The target was a bacterial Rrf2 family transcriptional regulator.

Target sequence: MRLTRAGEYAVRCVMCLARNGGTESVVSRQHVSAYGNIPPHFLAKIAQQLSRAGIIEILQGARGGYRLIIPPEKLSLLSVIEAIIGEIFLNDCVIRPESCHASSSCAVNNVWLQARNQLRETLERVTFAKLLQEESCCILQTDIIPAQPQKTPNAI

Starting binder sequence: PPLEFLSESEARELMDLADRIIEALFDDDEEEADRLMQEFYDAFRRIARDHGLSPEELEELKDEMYDYLEEEMDRYDSRRRRRRWRDDHDSQ

All structures and effects on binding described here were predicted by computer, and none was measured.

The first variant combined Arg45 to Tyr with Glu70 to Lys and scored far below its parent, the starting design. In the binder's third helix, Glu70 had formed a salt bridge with target Arg29, hydrogen-bonded to target Tyr66 and rested against target Ala44. Binder Arg45, in the second helix, had no lasting contact. The variant could not be placed reliably on the target. A lysine facing an arginine may have turned attraction into repulsion, although this variant did not separate the two mutations.

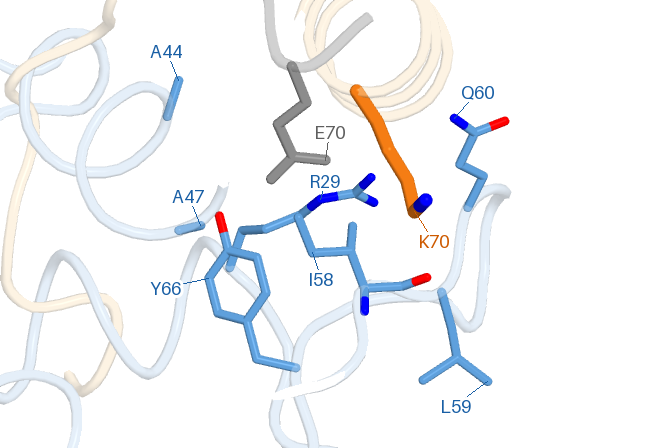
Binder Glu70 to Lys, overlaid on the parent's pose, with the old side chain gray, the new one orange and target residues, including Arg29, Ala44 and Tyr66, blue. These views use one predicted model apiece and draw its polar contacts as dashes; the description keeps to bonds found in a majority of the models.

Leu69 to Met scored above the parent. The leucine, in the third helix, had only grazed target Ala44, whereas the methionine lay against target His41, and binder Met73 gained contact with target Gln48. The longer, more flexible side chain probably reached a surface that the branched leucine could not. This variant became the parent.

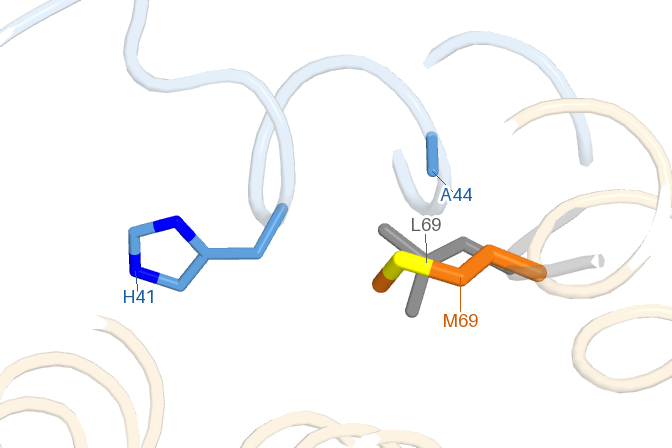
Binder Leu69 to Met beside target His41 and Ala44.

With Tyr41 to Phe, the design scored far below the parent. This second-helix tyrosine had touched target Ile156, and without its hydroxyl no dependable binding position emerged. The tyrosine had shown no hydrogen bond to the target, so the contacts did not explain the large loss.

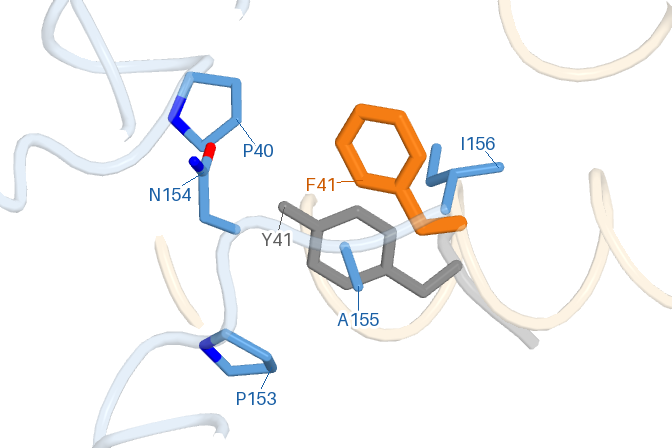
Binder Tyr41 to Phe, overlaid on the parent's pose, near target Pro40, Pro153 and Ile156.

Arg45 to Tyr together with Lys62 to Tyr scored above the parent. Binder position 45 made no persistent contact with either side chain. In the third helix, Lys62 had leaned on target Ile156 and hydrogen-bonded to its backbone, while Tyr62 only brushed target Pro40. Elsewhere, binder Asp67 gained a backbone hydrogen bond with target Gln60, and binder Met69 reached target Ala44. Binder Leu25 lost its backbone hydrogen bond with target Lys45, and binder Glu70 its packing against target Arg29. The benefit may have come from this resettling, but neither mutation could be credited alone. Both were carried forward.

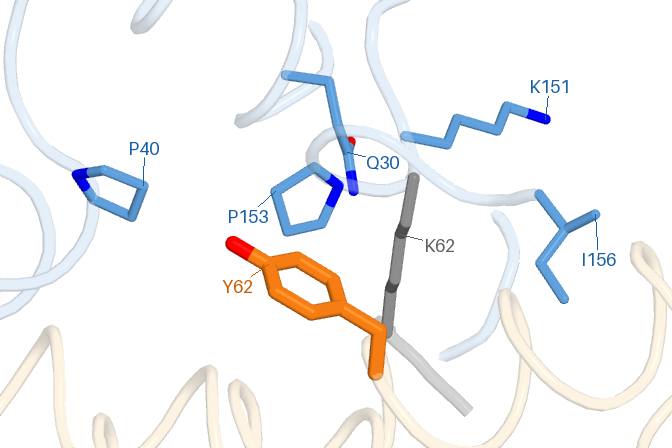
Binder Lys62 to Tyr with target Gln30, Pro40 and Ile156.

The pairing of Glu30 to Leu and Tyr41 to Phe scored far below the parent. Glu30, in the binder's second helix, had lain against target Arg5 and Phe42 and formed a salt bridge with the arginine. The binder now sat differently, its Leu30 against target Arg5 and Tyr9 and its Phe41 against target Ser33 and Ala34. Losing the charge pair may have contributed, but Tyr41 to Phe had already been damaging alone.

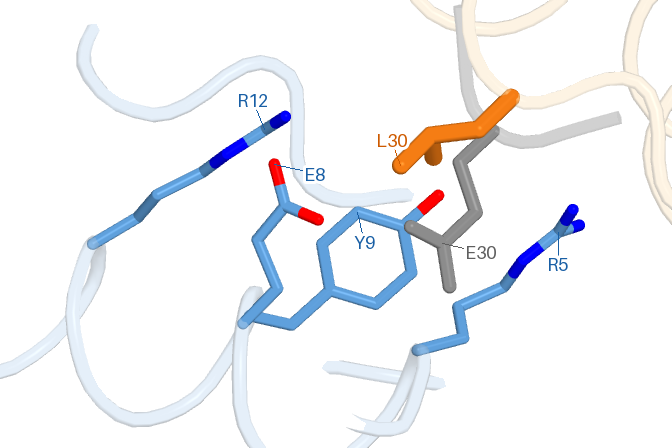
Binder Glu30 to Leu near target Arg5 and Tyr9, with the parent overlaid on the new pose.

A variant carrying Leu25 to Val and Tyr66 to Ala scored far below the parent. In the first helix, Val25 kept the leucine's contacts with target His41, Phe42 and Lys45. In the third, binder Tyr66 had covered target Arg29, Pro40 and Ala44, with hydrogen bonds to the backbone of the latter two and to the target's own Tyr66. Alanine reached only Arg29. Among other shifts, binder Asp34 lost its salt bridge with target Arg5. Lost bulk at binder position 66 seemed the likelier cause, though it was not isolated.

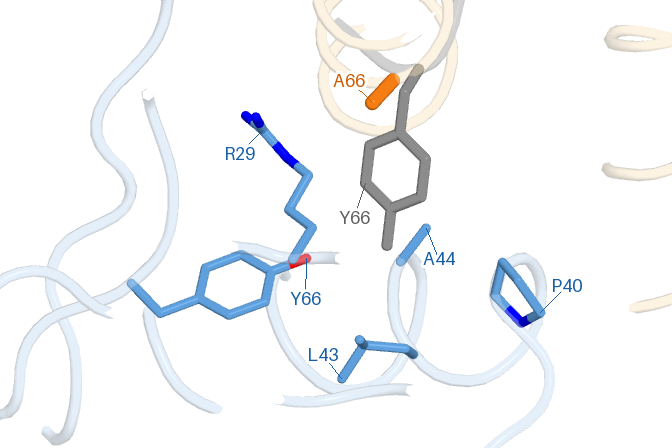
Binder Tyr66 to Ala facing target Arg29, Pro40, Ala44 and Tyr66.

Ala33 to Gly with Ser78 to Arg scored far below the parent, and its placement on the target was uncertain. Binder Ala33 had made only glancing contact with target His41, while binder Ser78 had hydrogen-bonded to target Arg52. Glycine could have loosened the second helix, and the new arginine in the third could have repelled Arg52.

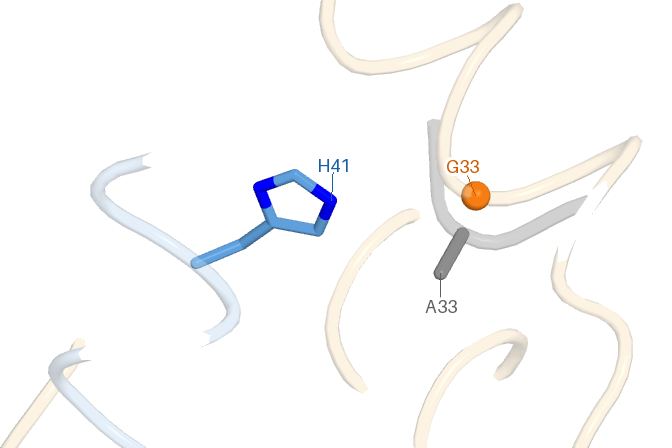
Binder Ala33 to Gly beside target His41.

Changing Asp67 to His gave a variant that scored below the parent. This third-helix aspartate had formed a salt bridge with target Arg29 and hydrogen bonds involving the backbone at target Gln60 and Gly61. Histidine kept only the packing against Gln60, and the salt bridge between binder Glu30 and target Arg5 also disappeared. A small carboxylate apparently suited the space between Arg29 and the target loop better than a mostly neutral ring.

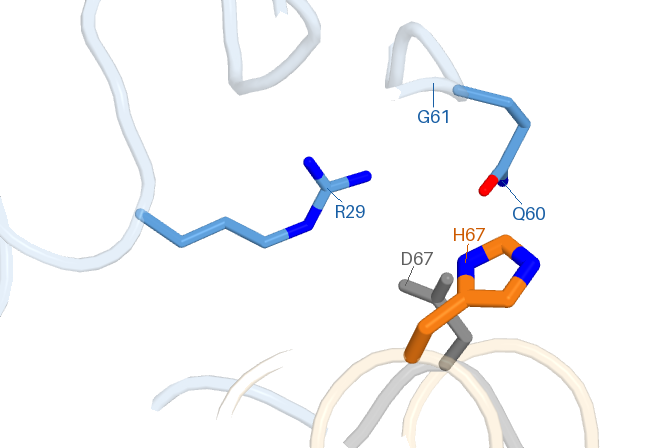
Binder Asp67 to His with target Arg29, Gln60 and Gly61.

Asp34 to Gln and Asp77 to Ser, made together, scored far below the parent. From the second helix, Asp34 had paired with target Arg5 and hydrogen-bonded to target His41. From the third, Asp77 had done the same with target Arg52 and Gln48. The model found no trustworthy arrangement of the complex, plausibly because both arginines lost an acidic partner, but each mutation's share was unknown.

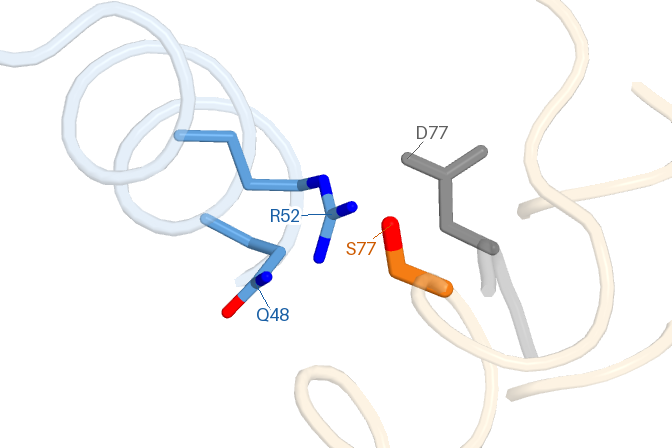
Binder Asp77 to Ser near target Gln48 and Arg52.

The Asp74 to Glu variant scored below the parent. In the third helix, the glutamate preserved the aspartate's hydrogen bond to target Gln48 but not its salt bridge with target Arg52, and binder Ser78 also let go of that arginine. Since the charge was unchanged, the extra length probably fitted this polar cluster less well.

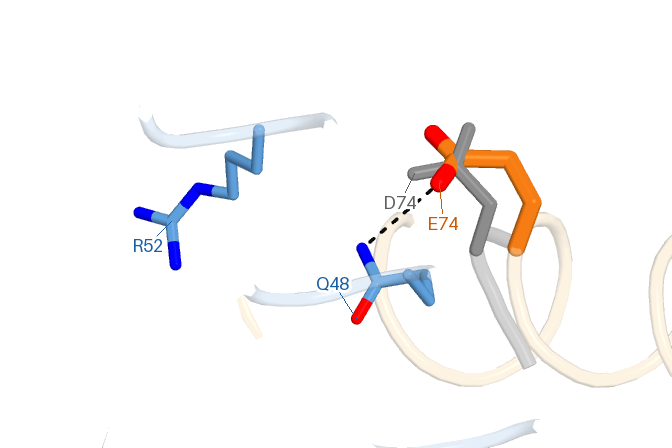
Binder Asp74 to Glu beside target Gln48 and Arg52.

Phe26 to Ile scored far below the parent. The first-helix phenylalanine had rested on target Lys45, whereas isoleucine held no consistent contact. Binder Leu25 and Asp28 gained polar contacts with that lysine, but binder Met69 and Met73 both left target Ala44. The broad ring may have covered the lysine's hydrocarbon stem in a way that a shorter, branched side chain could not.

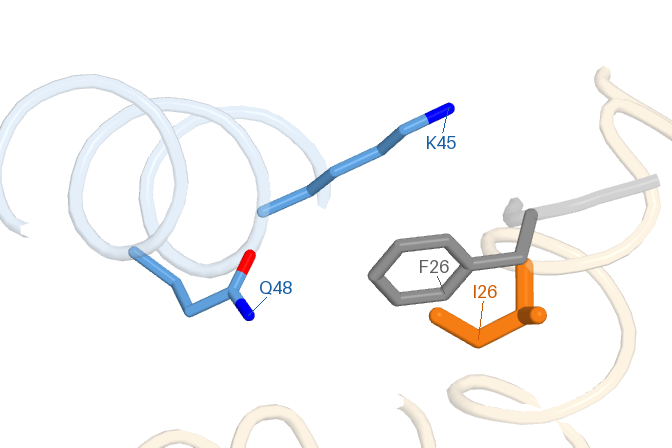
Binder Phe26 to Ile near target Lys45 and Gln48.

When Ala33 to Gly was paired with Asp74 to Glu, the result scored far below the parent. Gly33 still skimmed target His41, and this time Glu74 retained the interactions with both target Gln48 and Arg52. However, binder Ser78 again lost its hydrogen bond to Arg52, and binder Met73 moved off Gln48. Both variants containing Gly33 had fallen sharply, which was consistent with a less stable helix, although glycine was never tested alone.

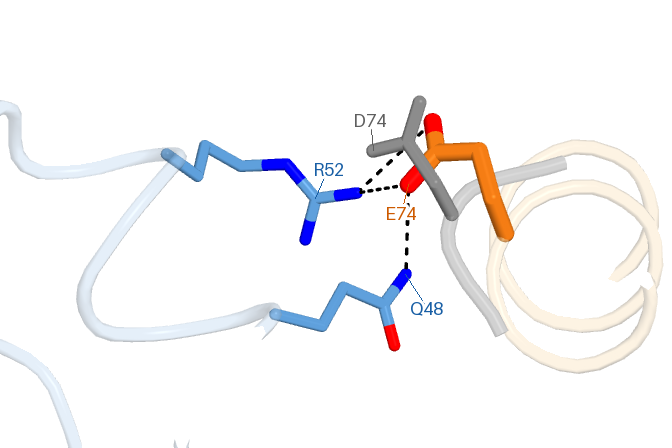
Binder Asp74 to Glu, in the double variant, with target Gln48 and Arg52.

Met37 to Tyr combined with Asp63 to Asn scored above the parent. In the second helix, Met37 had touched only target His41, while the tyrosine spanned target Pro40 as well. In the third, Asp63 had formed a salt bridge and a backbone hydrogen bond with target Arg29 and a hydrogen bond with target Gln30, whereas asparagine merely grazed target Arg29 and Ala62. Wider aromatic packing may have outweighed those polar losses, but the mutations were not separated. Both entered the parent.

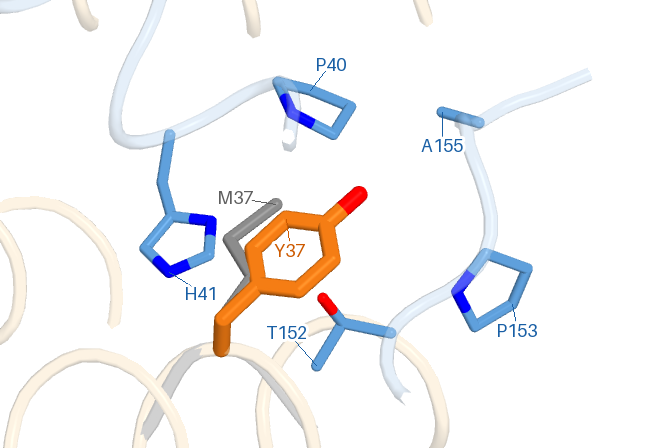
Binder Met37 to Tyr with target Pro40, His41, Thr152 and Pro153.

Asn63 to Leu plus Glu70 to His scored far below the parent. Leu63 settled against target Ala62. His70 contacted target Ala44, Ile58 and Tyr66 and kept the hydrogen bond to that tyrosine, but the salt bridge with target Arg29 was gone. Binder Met69 also lost its packing, and binder Asp74 its salt bridge with target Arg52. The new packing seemed a poor substitute for the acid at position 70, though the leucine could have contributed to the drop.

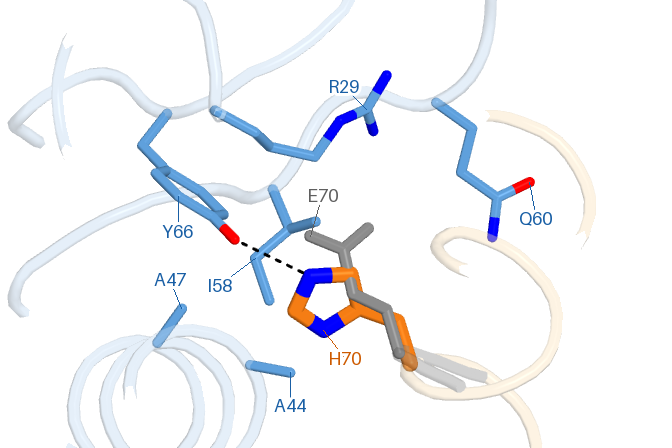
Binder Glu70 to His among target Arg29, Ala44, Ile58 and Tyr66.

With Met73 to Glu, the variant scored far below the parent. The third-helix methionine had stretched across target Ala44, Lys45 and Gln48, and its replacement left the binding position unresolved. Despite the nearby lysine, this site probably favored a nonpolar side chain, since partly burying a carboxylate costs it favorable contact with water.

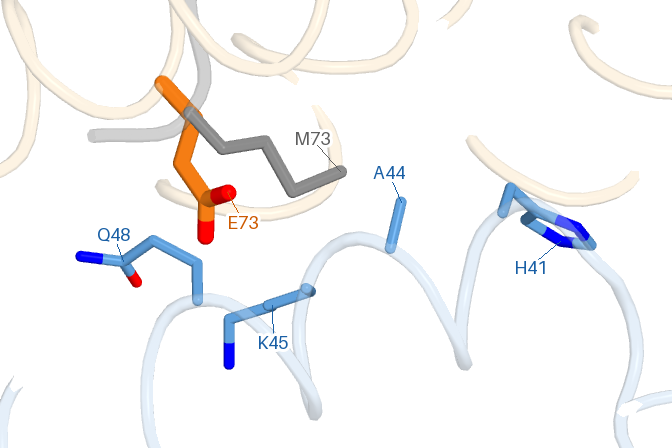
Binder Met73 to Glu, overlaid on the parent's pose, near target Ala44, Lys45 and Gln48.

Ser91 to Asn scored about level with the parent. Neither side chain, near the binder's C-terminus, engaged the target in a sustained way, which probably explained the indifference. The serine was kept.

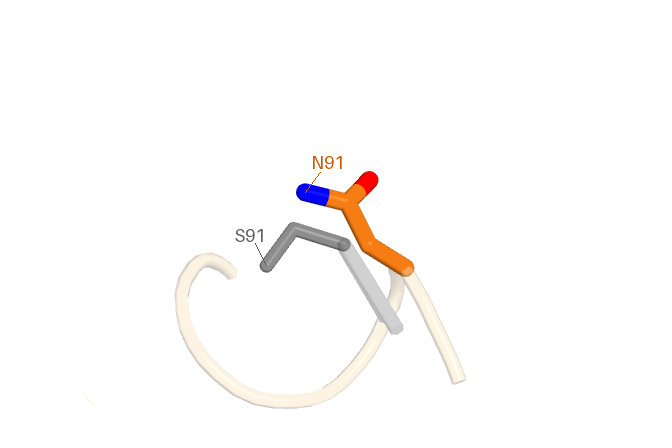
Binder Ser91 to Asn, with no target residue near enough to show.

Tyr66 to Met scored above the parent. Methionine gave up the tyrosine's hydrogen bonds but still covered target Arg29, Pro40 and Ala44. Binder Glu70 gained packing against target Ala44 and Ile58, and binder Leu58 against target Ile156, while binder Asp77 lost its packing against target Gln48. Set beside the earlier alanine variant, this suggested that filling the space mattered more than hydrogen bonding, and that a flexible chain let neighbors settle closer. The methionine was retained.

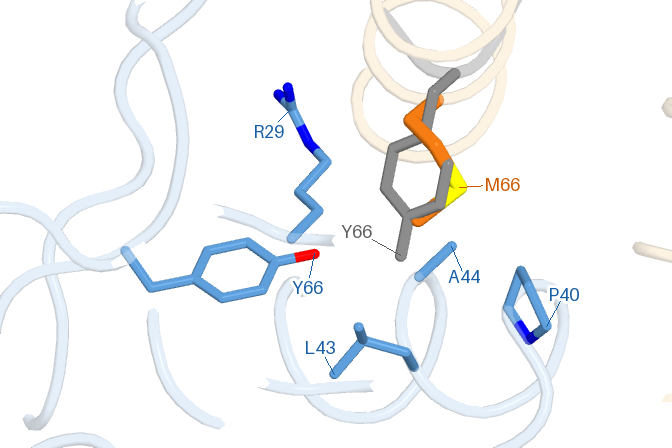
Binder Tyr66 to Met facing target Arg29, Pro40, Ala44 and Tyr66.

Shortening Glu70 to Ser produced a variant that scored far below the parent. Serine only brushed target Ile58 and Gln60, giving up the salt bridge with target Arg29, the hydrogen bond to target Tyr66 and the surrounding packing. Binder Met66 also came away from target Pro40 and Ala44. This single mutation supported what the lysine and histidine variants had suggested, that the site favored glutamate's combination of reach and negative charge.

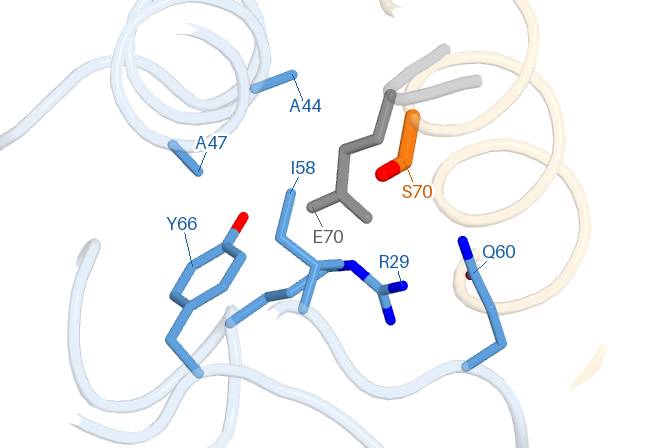
Binder Glu70 to Ser among target Arg29, Ile58, Gln60 and Tyr66.

The best design carried Met37 to Tyr, Arg45 to Tyr, Lys62 to Tyr, Asp63 to Asn, Tyr66 to Met and Leu69 to Met. It scored far above the starting design, and its interface was predicted with confidence.

Final binder sequence: PPLEFLSESEARELMDLADRIIEALFDDDEEEADRLYQEFYDAFYRIARDHGLSPEELEELYNEMMDYMEEEMDRYDSRRRRRRWRDDHDSQ

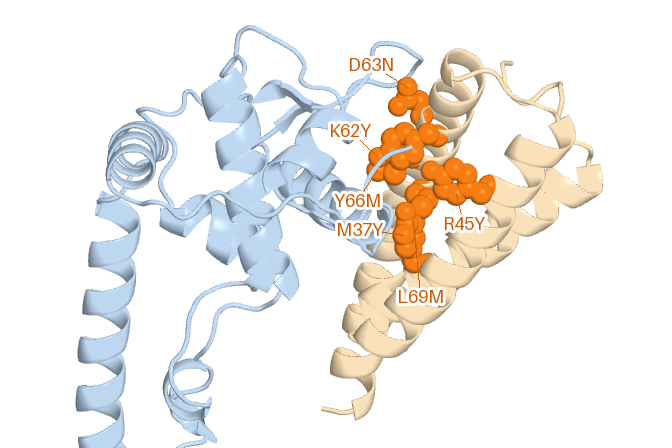
The whole final complex, with the target pale blue, the binder pale orange and side chains that differ from the start as orange spheres.

Overall, the predictions favored large nonpolar or aromatic side chains over the target helix bearing Pro40, His41, Phe42, Ala44 and Lys45. The binder supplied these through Ile21, Leu25, Phe26 and Tyr37, and through flexible methionines at 66, 69 and 73. Only Met66 and Met69 were shown to be improvements individually. Binder Tyr37, Tyr41, Phe44, Leu58 and Tyr62 also met the target's C-terminal loop.

Around this core, the predictions favored acids facing the target's arginines: binder Glu30 and Asp34 at target Arg5, binder Asp67 and Glu70 at target Arg29, and binder Asp74 and Asp77, supported by Ser78, at target Arg52. Binder Asp63 could be given up, at least alongside Tyr37. Predicted binding suffered from removing the charge at binder position 67 or 70, lengthening Asp74, placing an acid at 73, or taking away the ring of Phe26 or the hydroxyl of Tyr41. On the weaker evidence of paired mutations, the predictions also argued against glycine at 33, alanine at 66, arginine at 78 and neutral residues at 30, 34 or 77.